Designing a minibinder against a Trifolium RNase H domain

A tryptophan, its broad indole ring presented on a β-strand, marked the site on the target, an RNase H type-1 domain-containing protein from Trifolium. All structures and outcomes described here were computed, and no affinity was measured.

Target sequence: MKVNTDGSVNSSSAACGGLFRDYMANFRGGYAQNISTLSVLHAEIMALILAMELAHSKNWFHLWLESDSMTALHAFEDMNVVPWDLRNRWSNCMHLGLTLKWSHIFREGNVCADKLASLGHACPQLRCWSSLPPTLRDDFLQDKLGFPQYRTT

Starting binder: MEILKIVKVKLEDEKDYIFYVVYVKRKDDDGKEFYYAQVYIYDKNGNFLDRSPPYTAKTLKDALSFDLKKNAKKFLEELKEFGEQ

Predicted starting complex, target first:
């Protein structure tokens, strides 16, 4: 299962979110939540934590995480990157028995995750979607079209 | 961001898939130029499946040194492992 994750921070609120896709590019789930700490790193790390916890609860034992935050992804290699108040929860994720892969994605390819994270500002508790939210429809379809705009004539 | 080259890659043992490698010149936040290659996978009907993580390099010469067939094969194998459950 692939998951795209993101954090969203403004002057008054922080949130995180992500979306799951199978290898046929079908939507398999989305999530969003408000974050109590006004910090970009907390939001990015919490997006990864929720992805791993949700994948485990759904029996998705092979999880490929994508993030536009190189700093957050470094937490998989060095747990000292993880904020102290998230370290126990991060450590628990490392012991769920998941087969994990992680990689960087440029922000331009992470638009759906960004929009889900933005919805998280209005989600005081974890919210999950089993079907694609209507507000993401155009962005998700554009991701599925792939690569005609990178060609030069 | 500038697309420099697009190469169709043929894997003789993977005929159900179409592969392209895209070479890009980009600037970092400091305005410094860097290059990357990225594999794009389509099914045999032309439907987009996914794109690989960027394989970054500081020079175009290093970006062009990436083994196209090896990297396309590797990415497909990883995508199947994580996507098929």
């Amino acid at each position: 299962m692939k998951v795209n994750t993101d954090g969203s921070v403004n002057s008054s609120s922080a949130a995180c979110g992500g979306l799951f896709r199978d290898y046929m590019a079908n939507f398999r789930g989305g999530y969003a939540q408000n974050i109590s700490t006004l910090s970009v790193l907390h939001a990015e790390i919490m997006a990864l934590i929720l992805a791993m916890e949700l994948a485990h609860s759904k029996n998705w034992f092979h999880l490929w995480l994508e993030s536009d935050s190189m700093t957050a992804l470094h937490a998989f290699e060095d747990m000292n990157v993880v904020p102290w108040d998230l370290r126990n929860r991060w450590s628990n994720c490392m012991h769920l028995g998941l087969t994990l892969k992680w990689s960087h994605i440029f922000r331009e390819g992470n638009v759906c995750a960004d929009k889900l994270a933005s919805l998280g500002h209005a989600c005081p508790q974890l919210r999950c979607w089993s079907s694609l939210p209507p507000t993401l429809r155009d962005d998700f379809l554009q991701d599925k079209l792939g690569f005609p705009q990178y060609r030069t004539t | 961001m500038e697309i420099l080259k697009i190469v169709k890659v043929k894997l003789e043992d993977e005929k159900d898939y179409i592969f392209y490698v895209v070479y890009v010149k980009r600037k970092d936040d400091d305005g410094k130029e860097f290059y990357y290659a990225q594999v794009y996978i389509y099914d045999k009907n032309g439907n987009f499946l996914d794109r690989s993580p960027p394989y970054t390099a500081k020079t175009l010469k290093d970006a062009l040194s990436f083994d196209l067939k090896k990297n396309a094969k590797k990415f497909l194998e990883e995508l199947k492992e994580f996507g098929e459950q």

The binder's second helix lay against that residue, target Trp64, while its strands and loops reached target Phe106 and the target's C-terminal tail. Each mutant was made from, and compared with, the best design so far, called the template.

1. The first mutant carried T56I and was predicted to bind about as strongly as the template. Neither threonine nor isoleucine at this fifth-strand position made lasting contact with the target. The edit was set aside.

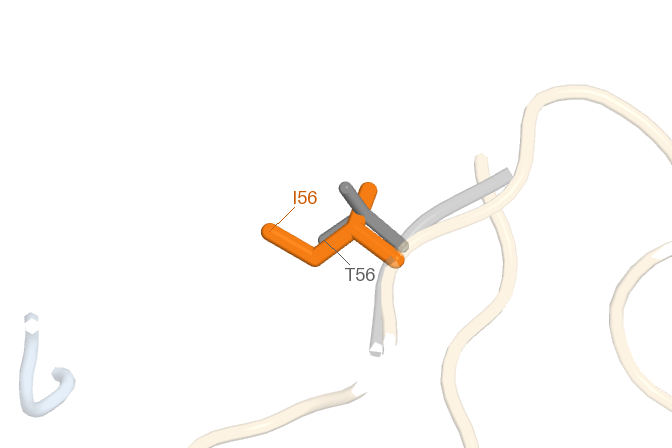
The T56I position, with the old side chain gray and the new one orange; target residues, blue in these close-ups, are too distant to appear. Here and below, any dashes link polar atoms that lie close in one sampled model; only those that persist from model to model count as bonds in the text.

2. With Y36I, the modelled complex stayed about as stable as before. Isoleucine in the third strand still met target Phe106, suggesting that this contact needed hydrophobic surface but not necessarily a ring. Binder Val24 and Gln38 gained contacts with target Tyr150 without net benefit, and Tyr36 was retained.

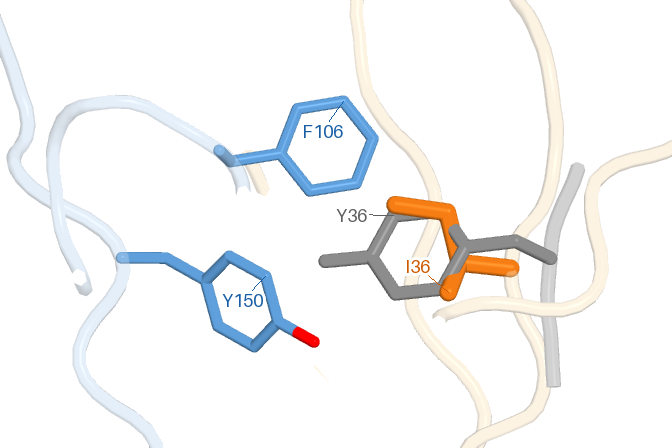
Y36I with target Phe106 and Tyr150.

3. For F82Y, the predicted change in binding was negligible. Both rings, on the second helix, nestled among target His62, Leu63, Trp64, Thr99, Leu100 and Lys101, and the backbone hydrogen bond to target Met1 persisted. The added hydroxyl appeared merely tolerated, so Phe82 stayed.

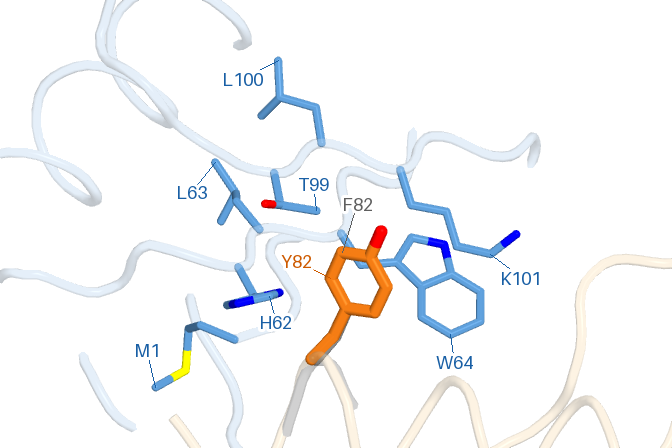
F82Y among target Met1, His62, Leu63, Trp64, Thr99, Leu100 and Lys101.

4. Y40R was evaluated next and was predicted to bind more strongly than the template. Arginine in the third strand lay against target Phe147, as tyrosine had, and binder Arg51 gained a hydrogen bond to the backbone of target Gly109. A guanidinium group can pair favorably with an aromatic ring, which may have helped. This mutant became the template.

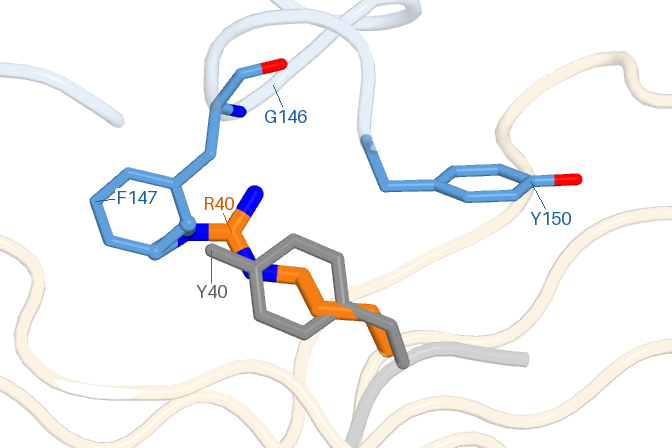
Y40R with target Gly146, Phe147 and Tyr150.

5. Owing to R26Q + R40Y, the modelled complex weakened greatly. In the second strand, Arg26 had rested on target Phe106 and formed a salt bridge with target Glu108; neutral glutamine only grazed the latter. The restored Tyr40 met target Gly146 and Pro148 instead of Phe147. Undoing the previous gain probably explained part of the decline, and losing the salt bridge more of it. Neither edit was kept.

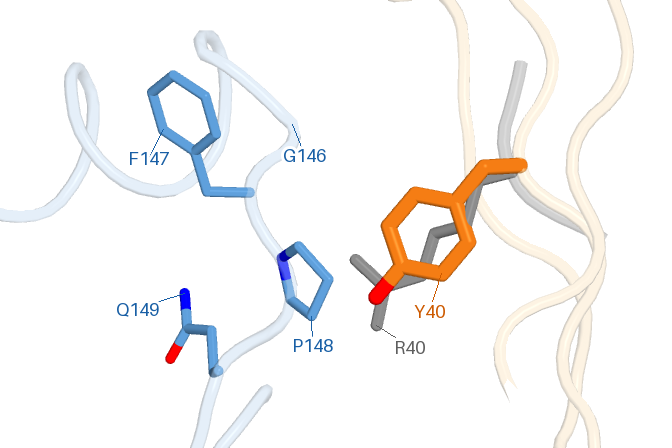
R40Y with target Gly146, Phe147, Pro148 and Gln149.

6. For F48E + F75D, the prediction was a large decrease in binding, and the mutant could not be placed reliably on the target. Phe48, in a loop, had covered target Asp143, Lys144 and Leu145, while helical Phe75 had lain against target Trp64. Carboxylates are costly to bury and probably replaced these rings poorly, although their separate effects were unknown. The template stood.

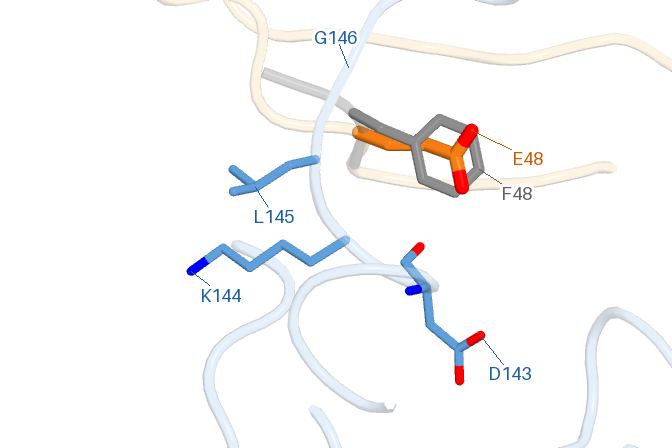
F48E with target Asp143, Lys144, Leu145 and Gly146.

7. The mutant R26S + D50M was predicted to bind far more weakly, with no dependable bound arrangement. Asp50, in the fourth strand, had formed salt bridges with target Lys2 and Arg21, despite lying near the like-charged target Glu66. Methionine could not supply that charge, nor could serine replace Arg26 opposite target Glu108. Either loss might have been responsible, and both edits were discarded.

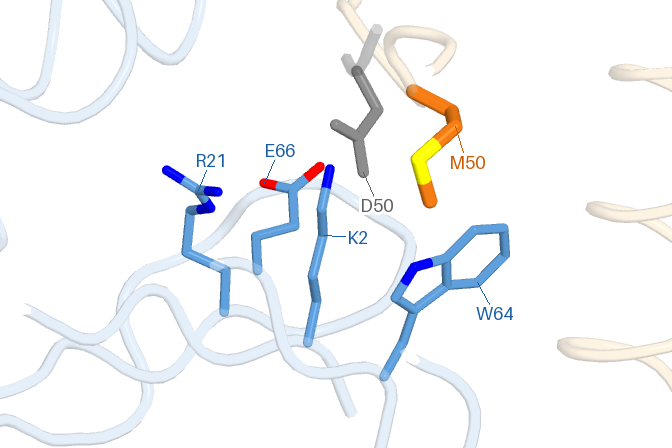
D50M with target Lys2, Arg21, Trp64 and Glu66.

8. With I6V, the modelled complex strengthened. Ile6, in the first strand, had made no lasting target contact, whereas the smaller valine met target Tyr150. Binder Val22 and Arg40 exchanged target Phe147 for Leu145, which binder Ile3 also reached. Removing a methylene group apparently let the target's tail settle differently, with its leucine against the binder's sheet. The template now carried I6V + Y40R.

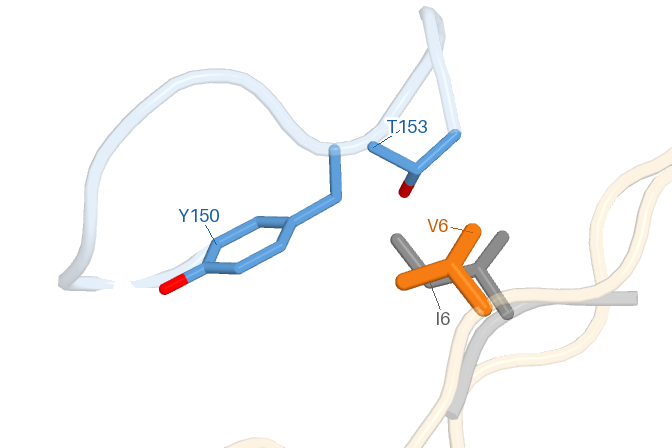
I6V with target Tyr150 and Thr153.

9. For E84I, predicted binding fell sharply. Isoleucine, in the binder's C-terminal loop, lay against target Tyr23 just as glutamate had. Farther away, binder Ile3, Val22 and Arg40 all lost target Leu145. The local contacts did not explain the decline, and the edit was dropped.

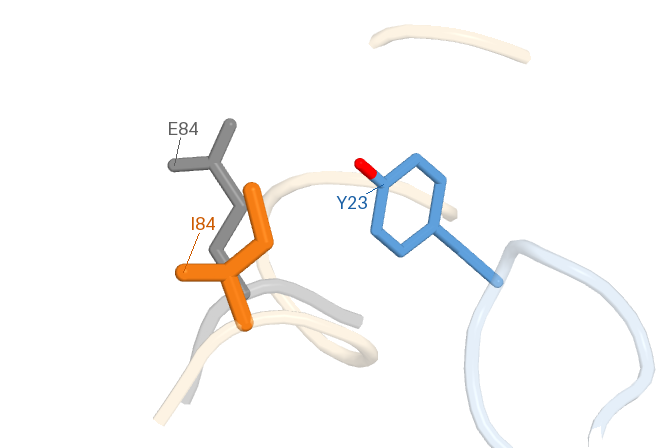
E84I beside target Tyr23.

10. On evaluation, E78D was predicted to bind far more weakly than the template. Aspartate on the second helix preserved both the contact with target Trp64 and the salt bridge with target Lys101, but the sheet again lost target Leu145. The shorter side chain may have demanded a less favorable fit to keep its charge pair. Glu78 was retained.

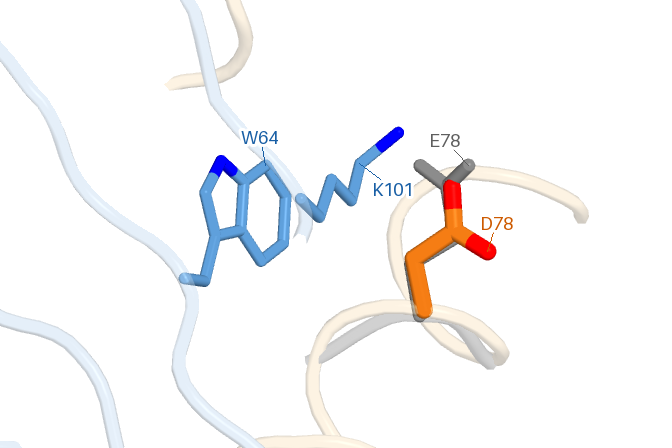
E78D with target Trp64 and Lys101.

11. Owing to L79R, the modelled complex became much weaker. Arginine on the second helix kept leucine's contact with target Tyr23 and added a hydrogen bond to its backbone. However, the binder shifted, binder Tyr42 lost its hydrogen bond to target Asp143, and Ile3 and Val22 lost target Leu145. A compact nonpolar side chain seemed to suit this position better, and Leu79 stayed.

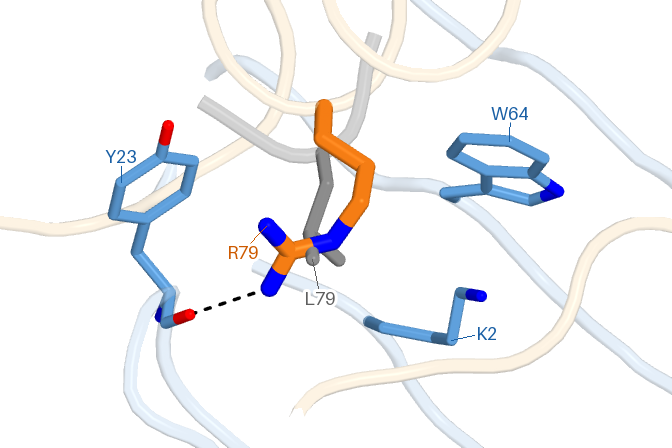
L79R with target Lys2, Tyr23 and Trp64.

12. For G83F, the prediction was a steep drop in binding, with no trustworthy placement of the binder. Gly83, at the end of the second helix, had lightly brushed target Met1, Asp22 and Tyr23. So close an approach probably left no room for a phenyl ring. The template was unchanged.

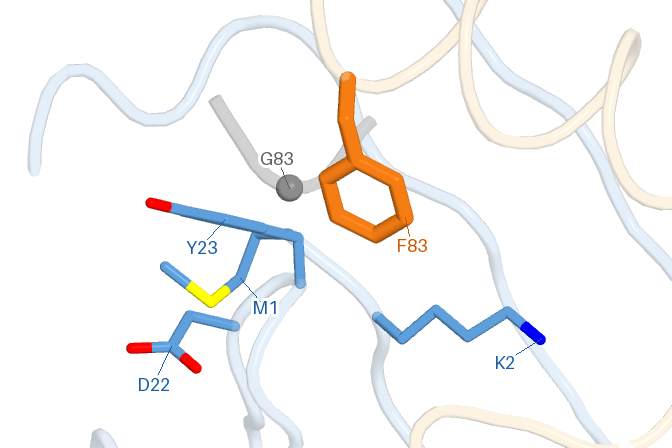
G83F with target Met1, Lys2, Asp22 and Tyr23.

13. Y20F + R26M, both in the second strand, gave a mutant predicted to bind far more weakly. Tyr20 had touched target Arg151 and hydrogen-bonded to its backbone; phenylalanine, lacking the hydroxyl, made no lasting contact. Met26 still met target Phe106 but could not pair with target Glu108. The binder shifted and lost target Leu145. Both polar groups may have helped hold it in place, and neither edit was adopted.

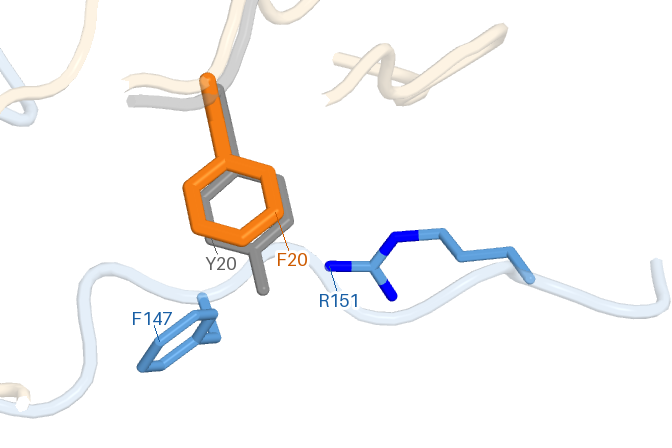
Y20F with target Phe147 and Arg151.

14. With M1W + F48V, the modelled complex weakened markedly. Binder Met1 had only skimmed target Glu108 and Leu145, whereas tryptophan engaged target Phe147 and Pro148. Phe48 had covered target Leu141, Gln142 and Asp143, but valine met Lys144 and Leu145 instead. Either edit could have drawn the tail out of position, since the sheet lost its nonpolar contacts with target Leu145. Both were discarded.

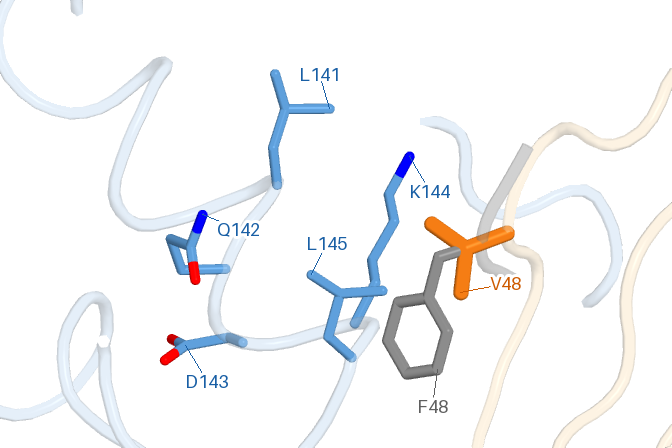
F48V with target Leu141 through Leu145.

15. For Y42N + F48K, predicted binding decreased greatly. Asparagine in the third strand, presumably too short, lost the hydrogen bond from Tyr42 to target Asp143. Lysine gave up the ring's contacts and only grazed target Ala25, Lys144 and Leu145. The binder shifted as well. The two effects could not be separated, and the template stood.

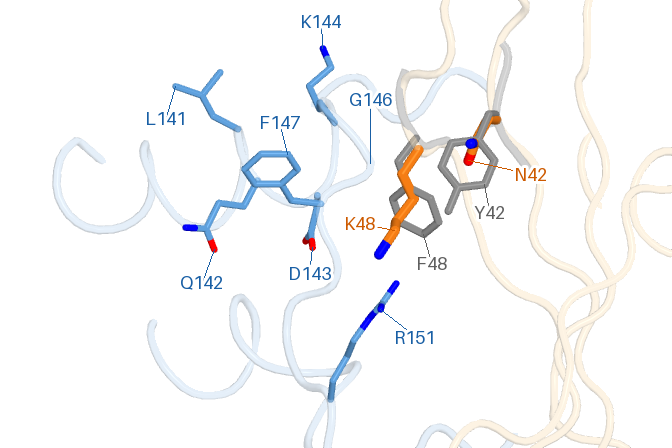
Y42N + F48K with target Leu141 through Lys144, Gly146, Phe147 and Arg151.

16. R51L, when evaluated, was predicted to bind far more weakly than the template. Arg51, in the fourth strand, had hydrogen-bonded to the backbones of target Gly109 and Gln142, plausibly tethering the tail. Leucine, with no side-chain donor, made only glancing contact with target Lys2 and Glu66, and binder Tyr42 lost its bond to target Asp143. Arg51 was retained.

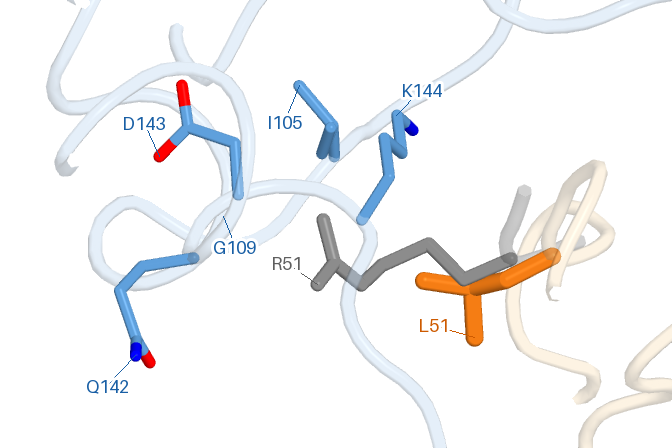
R51L with target Ile105, Gly109, Gln142, Asp143 and Lys144.

17. Owing to T56I + E84G, the modelled complex strengthened. Ile56 again made no lasting target contact. Gly84 touched target Tyr23 more lightly than glutamate had, but binder Gly83 gained a backbone-to-backbone hydrogen bond with that tyrosine. Glycine's flexibility may have allowed an approach that glutamate and isoleucine did not. T56I alone had been neutral on an earlier template, which pointed toward E84G without proving it. Both edits were kept.

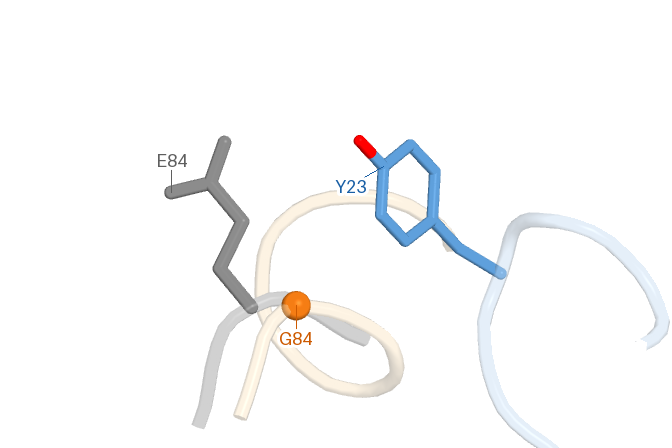
E84G beside target Tyr23.

The best design therefore carried I6V + Y40R + T56I + E84G. It was predicted to bind far more strongly than the starting binder, through a confidently modelled interface in which Arg40 now formed a salt bridge with target Asp143.

Final binder: MEILKVVKVKLEDEKDYIFYVVYVKRKDDDGKEFYYAQVRIYDKNGNFLDRSPPYIAKTLKDALSFDLKKNAKKFLEELKEFGGQ

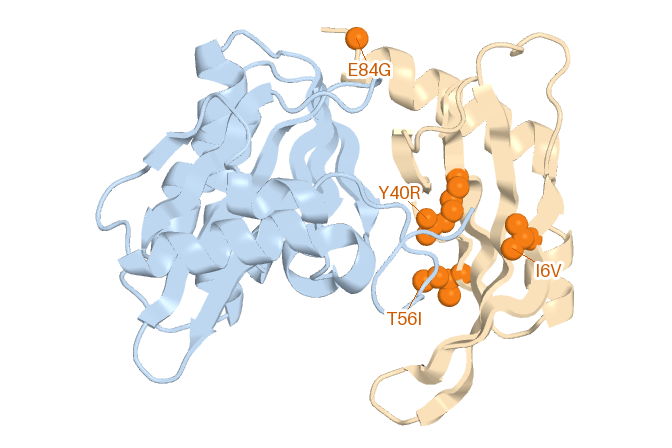
The final complex, with the target pale blue, the binder pale orange and the side chains that differ from the start as orange spheres.

Around target Trp64 and Tyr23, the predictions favored a close-fitting binder helix: an aromatic ring at 82, Phe75 and Leu79 for nonpolar contact, full-length Glu78 opposite target Lys101, and glycines at 83 and probably 84. Target Phe106 took hydrophobic partners, with tyrosine or isoleucine serving at binder position 36. Along the target's tail, the favored residues were Val6, Val22 and Arg40 to accommodate Leu145, Phe48 for cover, and Tyr42 and Arg51 for hydrogen bonds. Binder Arg26 and Asp50 matched the charges of target Glu108 and of Lys2 and Arg21, respectively. The support for Arg26, Tyr42, Phe48, Asp50 and Phe75 came only from combined edits.

The predictions argued against bulk at binder positions 83 and 84, charge in place of nonpolar contacts, and the removal of charged or hydrogen-bonding partners. Many weaker mutants also lost the sheet's hold on target Leu145, so a new local contact was seldom worth disturbing the fit along the tail.